# Design review: a nanobody against a DUF3969 family protein

The target was a DUF3969 family protein from Erysipelotrichia, possibly a single domain of it. The binding site was a mostly helical patch where charged and hydrophobic side chains lay close together.

Target sequence: MVIPKQFEGLQDLEAMLLTSILGTFVALSEDLISFRQAESYWLSDLTADLFEEMNLSEEIVNILHEGIRLKELIEFGNIYYDAIDKLIHDCKSLIANYYTEYQQEEESTFSSLLN

Starting nanobody: QVQLQESGGGLVQAGGSLRLSCAASGRNVIILVIGWFRKAPGKEREFVAAIFIGDSTLYYADSVKGRFAFSRDNAKNTVYLQMNSLKPEDTAVYYCVAKVRYLDDNSATETYLYWGQGTQVTVSS

Backbone model:
Amino acid sequence: MVIPKQFEGLQDLEAMLLTSILGTFVALSEDLISFRQAESYWLSDLTADLFEEMNLSEEIVNILHEGIRLKELIEFGNIYYDAIDKLIHDCKSLIANYYTEYQQEEESTFSSLLN
Amino acid sequence: QVQLQESGGGLVQAGGSLRLSCAASGRNVIILVIGWFRKAPGKEREFVAAIFIGDSTLYYADSVKGRFAFSRDNAKNTVYLQMNSLKPEDTAVYYCVAKVRYLDDNSATETYLYWGQGTQVTVSS
């Protein structure tokens, strides 16, 4: 897999991965894919182990673990979809926070150069 | 085999309280989720509440939020459903349900759903 140049740091990689995982949650919530398909994409213990080995943030690893256990709610009615909706919101929040931190780092670097 | 033993049902006046319990037993199992469903005459079985055993994350149906509460006794492998401010609409047979994984399952990823026999809750007006 080729990583685009704009994703050169660990934070850029996390934003890309979160965006892909968000897409998987949306597809689950819309019944476009089965949970087995979501497992083959992102929601597996193998993926969680890989993210931990890559030292990705605790937040993305926690989202992934919450996603993996969604299968245990399938038989329990609408709370399965409520749990997916929560994870969609969590992904969106983390993606937004990533770009806020990126802006702050650029502004700090520019300020430093002026002094 | 997993067996689920419900208890604590009975007759109570509206506004009263009951505490249901569910004791799970089985060899070589990890219990993932325990929940409660209820069945009233002439209605479909409906979800009431569930708990992830590992981290105690809780889910409640909207109709019982704020009135019902889960608790657990780790030493006895038992969960409790405290039912407060009971209404006649809460009258039903309450079923404990558990989703489990067997430690000695060759698949390791297979999970199984087990249902208790049910306990009657009757709320008189």
């Amino acid at each position: 897999m080729v990583i685009p140049k704009q994703f050169e740091g660990l934070q850029d990689l996390e934003a890309m991965l979160l965006t892909s995982i968000l897409g998987t949650f949306v597809a689950l919530s819309e019944d476009l894919i089965s949970f087995r398909q979501a497992e083959s994409y992102w929601l597996s213990d193998l993926t969680a182990d890989l993210f931990e080995e890559m030292n990705l943030s605790e937040e993305i690893v926690n989202i992934l673990h919450e996603g993996i256990r969604l299968k245990e709610l399938i038989e329990f009615g609408n709370i399965y979809y409520d749990a997916i909706d929560k994870l969609i919101h969590d992904c969106k929040s983390l993606i937004a926070n990533y770009y806020t931190e990126y802006q702050q780092e650029e502004e700090s670097t520019f300020s430093s150069l002026l002094n | 085999q997993v067996q689920l033993q419900e208890s604590g049902g009975g007759l109570v006046q509206a506004g009263g309280s009951l505490r249901l319990s569910c004791a799970a037993s089985g060899r070589n199992v990890i219990i993932l989720v325990i929940g409660w469903f209820r069945k009233a005459p002439g209605k479909e079985r409906e979800f009431v509440a569930a708990i992830f055993i590992g981290d105690s994350t809780l889910y409640y149906a909207d109709s019982v939020k704020g009135r019902f509460a889960f608790s657990r006794d780790n030493a006895k492998n038992t969960v409790y459903l405290q039912m407060n401010s009971l209404k006649p609409e809460d009258t039903a047979v309450y079923y404990c349900v558990a989703k489990v994984r067997y430690l000695d399952d060759n698949s390791a990823t297979e999970t199984y759903l087990y249902w208790g026999q049910g306990t009657q809750v009757t709320v008189s007006s």

The site comprised target residues R69, K71, E72, L73, I79 and A83 in helices, and E75 and F76 in a loop. The nanobody met it with its three binding loops, CDR1 to CDR3, and part of its framework. Numbering is sequential along each chain and follows no antibody scheme.

All structures and effects here were predicted by computation, and none was measured. Each candidate was made from the baseline, the best design up to that point, and compared with it.

## 1. I34M

The binder's I34, in CDR1, had no consistent contact with the target. With methionine there, predicted affinity rose, and I34M entered the baseline. M34 made no regular contact either, so the contacts did not explain the gain. An effect on the nanobody's internal packing was one possibility.

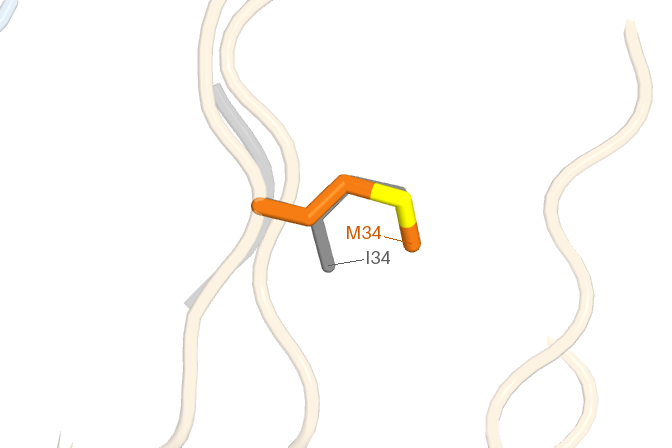
I34M is shown with the old side chain in gray and the new in orange, while target residues, blue in close-ups, were too distant to draw. Each close-up shows one of several predicted models, with close polar atoms joined by dashes; only those that persist from model to model count as bonds in the text.

## 2. A50S

A50 in CDR2 rested against the target's F76, and serine added a hydroxyl to this small side chain. The predicted effect was negative, so alanine stayed. S50 still touched F76, which suggested that a polar group was less suited than a plain methyl to the space beside the aromatic ring.

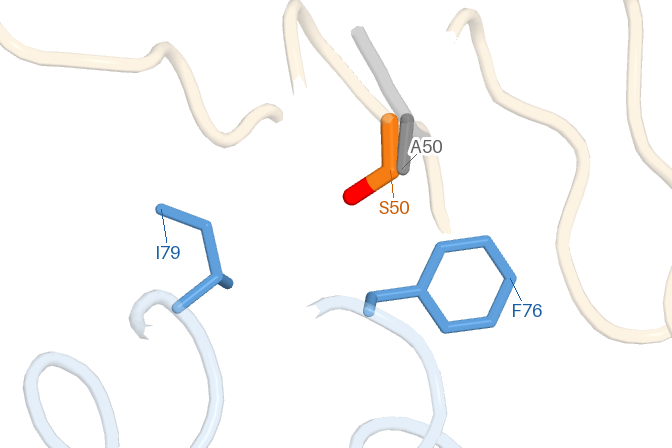
A50S is shown with target F76 and I79.

## 3. D55Y

This candidate put tyrosine in place of D55, a CDR2 residue that formed a salt bridge with target R69. Predicted affinity fell sharply, and the substitution was dropped. The complex could no longer be modelled reliably, leaving the new contacts unknown. Exchanging the arginine's negatively charged partner for a bulky neutral ring was the likely cause.

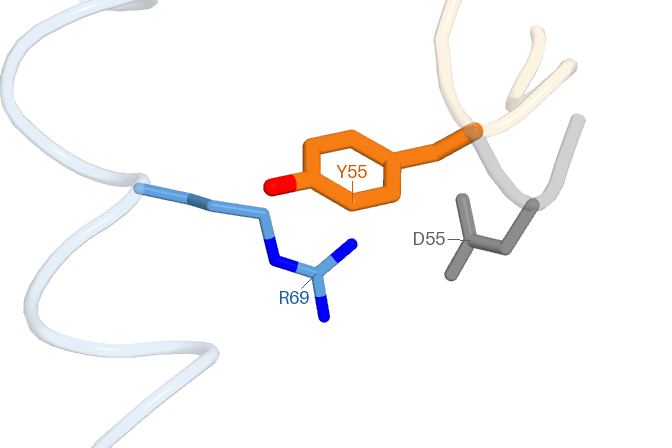
D55Y is shown with target R69.

## 4. K99S

K99 in CDR3 lay against target E72 and E75, formed salt bridges with both, and hydrogen-bonded to the backbone of target K71. Shortening it to serine had a strongly negative predicted effect, and lysine was retained. No dependable binding arrangement emerged. Serine presumably lacked both the reach to meet the backbone and the charge to complement the glutamates.

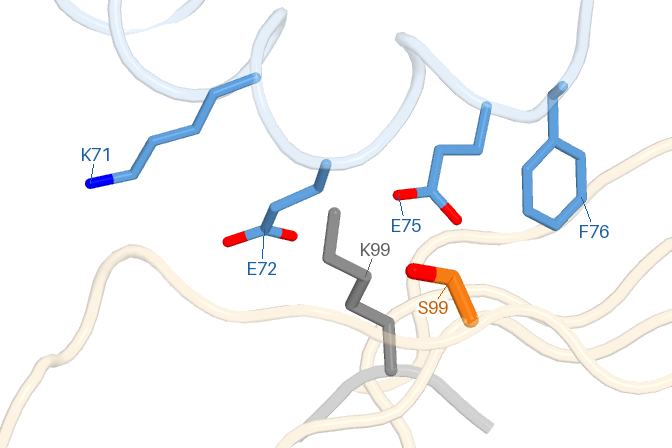
K99S appears with target K71, E72, E75 and F76.

## 5. F52T+L113Y

F52 in CDR2, which lay across target R69, E72 and L73, became threonine. L113 in CDR3, which touched target E75 and F76, became tyrosine. Together they brought a large fall in predicted affinity, and neither was kept. The nanobody's placement became uncertain. Threonine may have left a gap, or tyrosine may have crowded the target's loop, but their effects could not be separated.

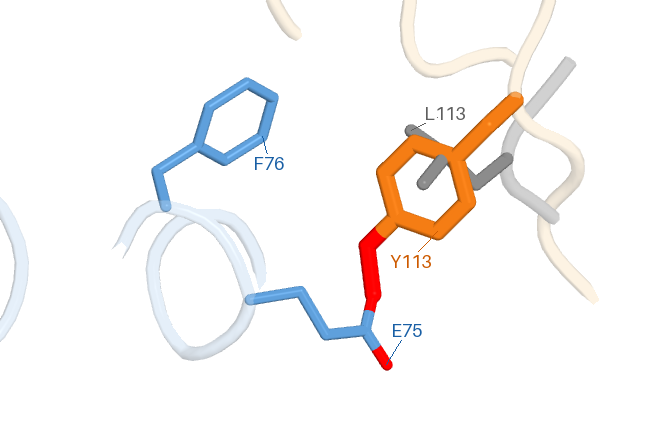
L113Y is shown with target E75 and F76.

## 6. L32S+D55P

Serine replaced L32 in CDR1, which in the baseline leaned on target E72, while proline replaced D55, the salt-bridge partner of target R69. The predicted effect was strongly negative, and the baseline stood. The model gave no trustworthy view of the new contacts. Losing the aspartate's charge fitted the result of candidate 3, although proline's backbone restriction or the lost leucine contact could also have contributed.

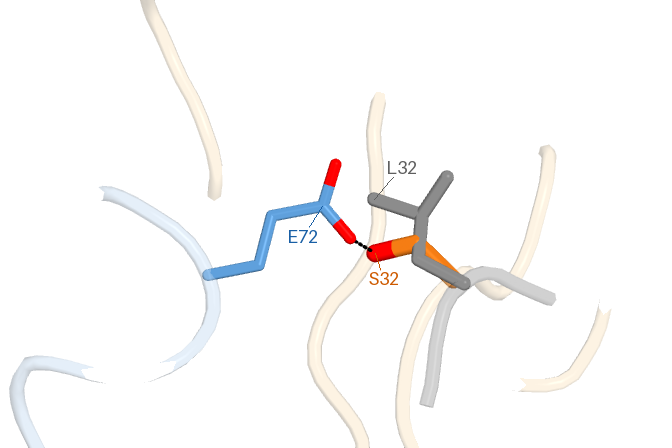
L32S is shown with target E72.

## 7. T111S

T111 in CDR3 hydrogen-bonded to target E72. Changing it to serine kept the hydroxyl and removed a methyl group. Predicted affinity rose, and T111S joined I34M in the baseline. S111 made the same hydrogen bond, so no new contact accounted for the rise. The unbranched side chain may have presented its hydroxyl to the glutamate more easily.

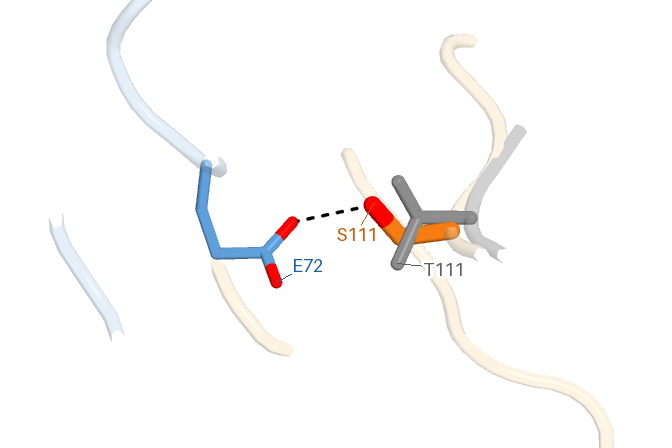
T111S appears with target E72.

## 8. G54S+S107D

G54 in CDR2 became serine and S107 in CDR3 became aspartate. Neither original residue had engaged the target consistently. The predicted effect was positive, and both substitutions were carried forward. S54 just grazed target R69, while D107 had no regular partner on the target. Serine might have steadied CDR2 by replacing a flexible glycine, but the contacts explained little, and neither substitution could be credited alone.

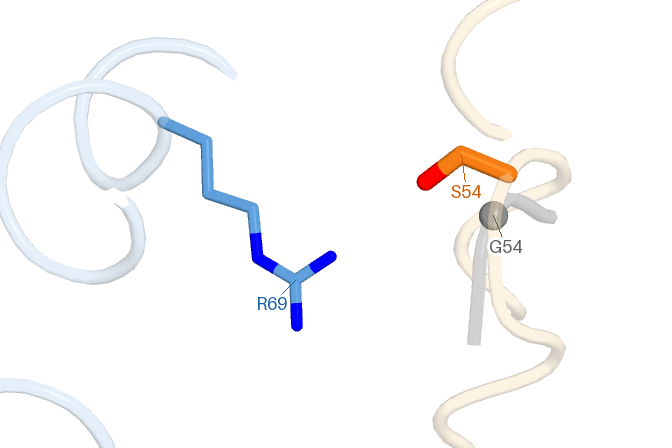
G54S is shown with target R69.

## 9. Y59R

Y59 in CDR2 covered the target's hydrophobic L73 and I79. When arginine took its place, predicted affinity fell steeply, so tyrosine remained. R59 still reached I79 but no longer L73. Elsewhere, binder F52 lost contact with target E72, and binder D55 came near the similarly charged target E66. A flexible, charged side chain was probably a poor replacement for a ring over this nonpolar patch.

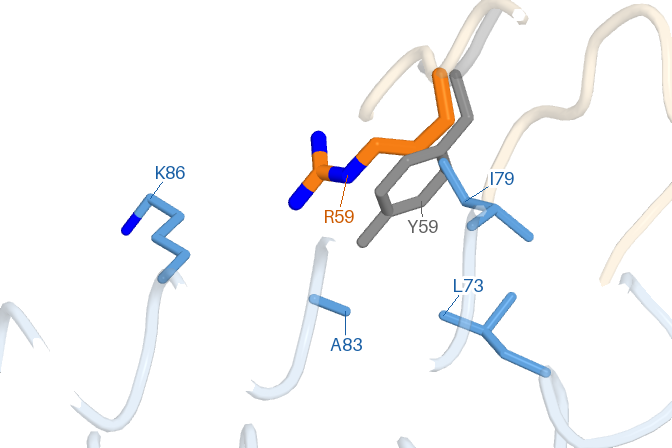
Y59R is shown with target L73, I79, A83 and K86.

## 10. N106A

Alanine replaced N106, a CDR3 residue with no lasting target contact. Predicted affinity was essentially unchanged, and the substitution was not adopted. A106 likewise found no partner, suggesting that the asparagine's amide contributed little to the interface.

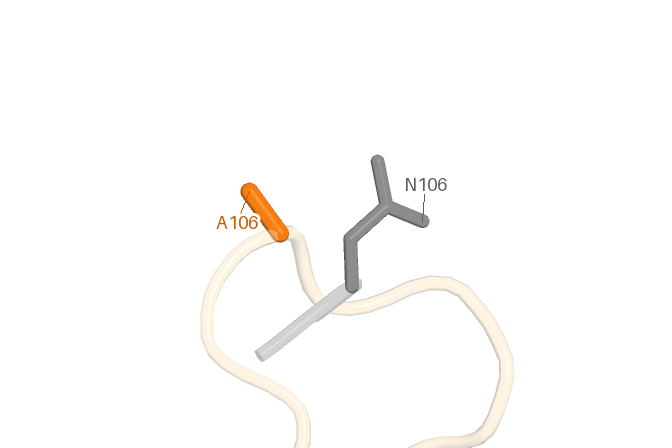
N106A is shown with no target residue near enough to draw.

## 11. L58T

L58 sat between the contacting CDR2 residues T57 and Y59 but did not itself engage the target. Substituting threonine had a roughly neutral predicted effect, and the baseline kept leucine. T58 made no consistent contact either. The side chain probably faced away from the site, where its polarity mattered little.

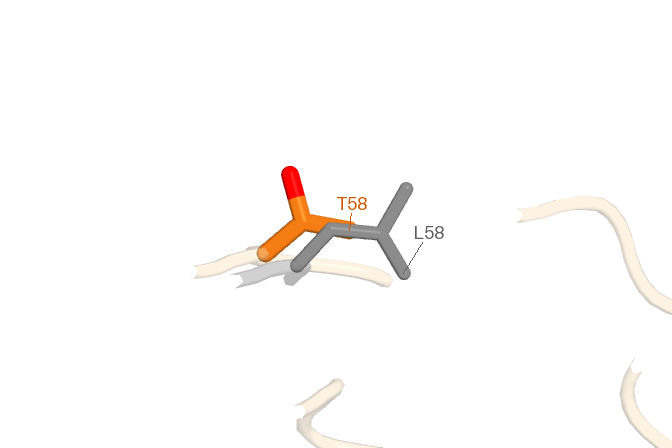
L58T appears with no target residue within drawing range.

## 12. Y59F+K99Y

Phenylalanine replaced Y59, which lay on target L73 and I79. Tyrosine replaced K99, which paired with target E72 and E75 and bonded to the K71 backbone. Predicted affinity fell a long way, and the pair was discarded. No reliable bound structure was obtained. Given candidate 4, loss of the lysine was a plausible cause, but the effect of removing the Y59 hydroxyl remained unknown.

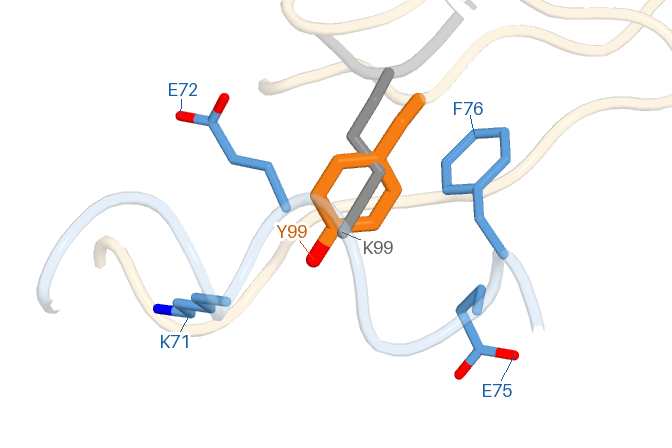
K99Y is shown with target K71, E72, E75 and F76.

## 13. E110D

E110 in CDR3, which had no regular contact with the target, was shortened to aspartate with its negative charge intact. Predicted affinity held about level, leaving the baseline as it was. D110 also stayed out of the interface, which probably explained why length made little difference.

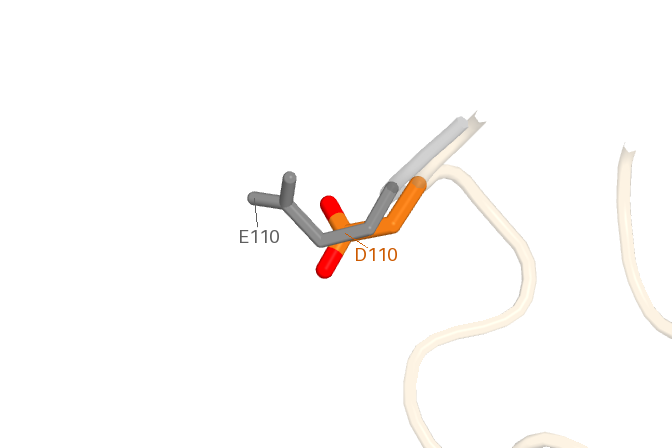
E110D is shown with no target residue close enough to include.

## 14. I31V+E110D

This candidate combined E110D with a change from isoleucine to valine at position 31 in CDR1. Neither I31 nor E110 touched the target consistently. The predicted effect was about neutral, and neither substitution was taken up. V31 and D110 gained no contacts, as might be expected of conservative changes outside the contact surface.

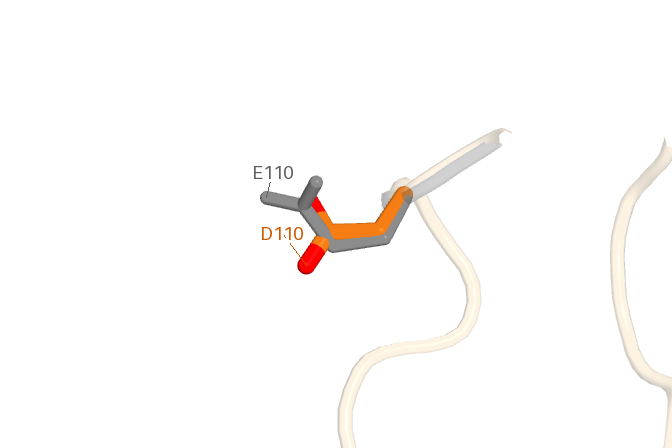
The E110D substitution of this pair appears with no target residue near enough to draw.

## 15. T57N

T57 in CDR2 hydrogen-bonded to target R69 and was exchanged for asparagine. Predicted affinity fell, so threonine was kept. N57 only brushed target E66 and R69, and binder D55 ended up near the negative charge of E66. The amide apparently could not reproduce the hydroxyl's bonding geometry, and repulsion between the acids may have added to the cost.

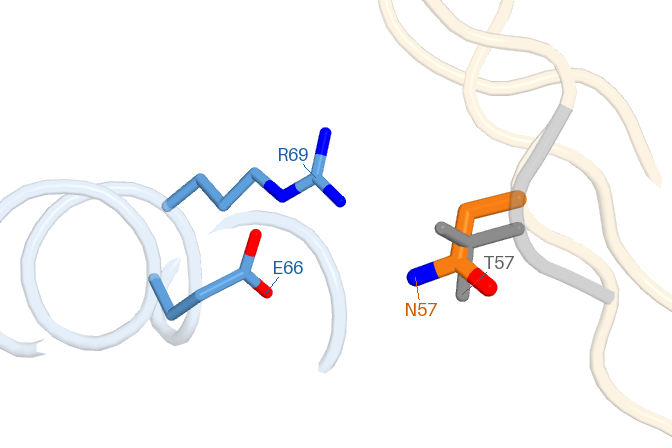
T57N is shown with target E66 and R69.

## 16. R101Y

R101 in CDR3 formed a salt bridge with target E72 while lying near the positive charge of target K71. Replacing it with tyrosine had a negative predicted effect, and arginine stayed. Y101 had no persistent target contact. A positive charge near the target's glutamates may have been worth more than any relief from repulsion by K71.

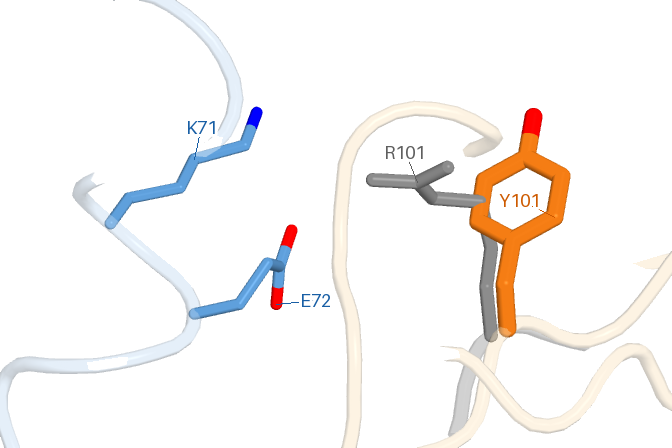
R101Y is shown with target K71 and E72.

## 17. L32R+A50L

L32, resting on target E72, became arginine, and A50, resting on target F76, became leucine. Predicted affinity fell, and the baseline was unchanged. R32 added a salt bridge to E72, and L50 reached target L73 as well as F76. However, binder R101 lost its bridge to E72 and binder L113 lost contact with F76. The larger side chains seemed to displace existing partners, though neither could be blamed alone.

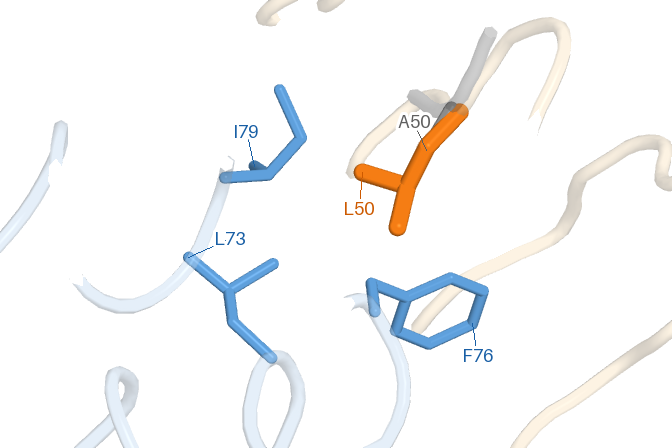
A50L is shown with target L73, F76 and I79.

## 18. F52Q

Glutamine replaced F52, whose ring spanned target R69, E72 and L73. The predicted effect was negative, and phenylalanine was retained. Q52 hydrogen-bonded to the R69 backbone and to E72 while still touching L73. Binder V33 gained contact with E72, as did binder K99 with target F76. Against this, binder T57 lost its hydrogen bond to R69, and binder K99 and R101 lost their salt bridges to E72. The new bonds probably failed to compensate for the missing ring and the disturbed polar network.

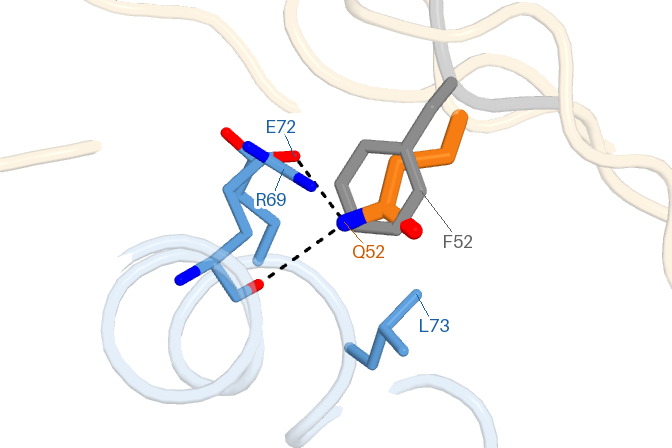
F52Q appears with target R69, E72 and L73.

## 19. R101K

R101, paired with target E72 and close to target K71, was changed to lysine. Predicted affinity stayed about the same, and the baseline kept arginine. K101 made no consistent target contact. Since tyrosine had also lost the salt bridge but fared worse, positive charge in this region may have mattered more than the bridge itself.

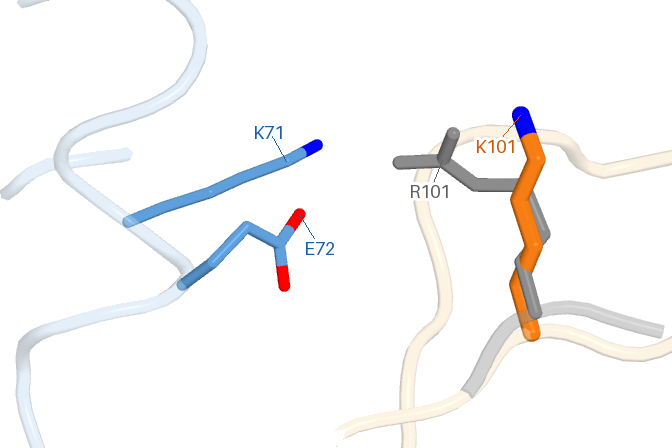
R101K is shown with target K71 and E72.

## The resulting design

The best design was candidate 8, carrying I34M+G54S+S107D+T111S. Its predicted affinity was far above that of the starting nanobody, and its interface was modelled with moderate confidence.

Final sequence: QVQLQESGGGLVQAGGSLRLSCAASGRNVIILVMGWFRKAPGKEREFVAAIFISDSTLYYADSVKGRFAFSRDNAKNTVYLQMNSLKPEDTAVYYCVAKVRYLDDNDATESYLYWGQGTQVTVSS

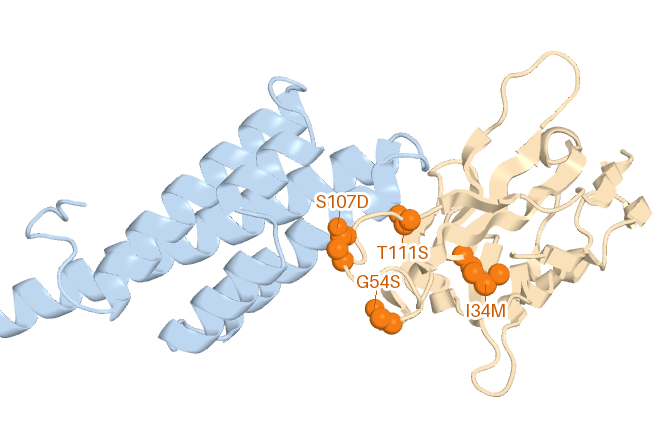
The final complex is shown with the target in pale blue, the binder in pale orange and the side chains that differ from the start as orange spheres.

## What this target wants from a binder

The predictions favored a hydrophobic surface around target F76, supplied by binder V33, F37, F47, A50, V97 and L113, with alanine preferred to serine at position 50. They also favored the aromatic F52 and Y59, which between them covered target L73 and I79.

Around that core, the predictions favored complementary charges and short hydrogen-bonding groups. Target R69 was best served by the binder's acidic D55 and the hydroxyl of T57. Target E72 and E75 were matched by the long, positive K99, supported by a positive residue at 101 and by serine at 111. Binder positions 31, 58, 106 and 110 tolerated the substitutions tried, without benefit.

Predicted gains came from modest changes at the edge of the interface or outside it. The changes to avoid, on these predictions, were removing the charge at 55, 99 or 101, replacing the rings at 52 or 59 with polar side chains, and adding contacts at the expense of the existing network around target E72.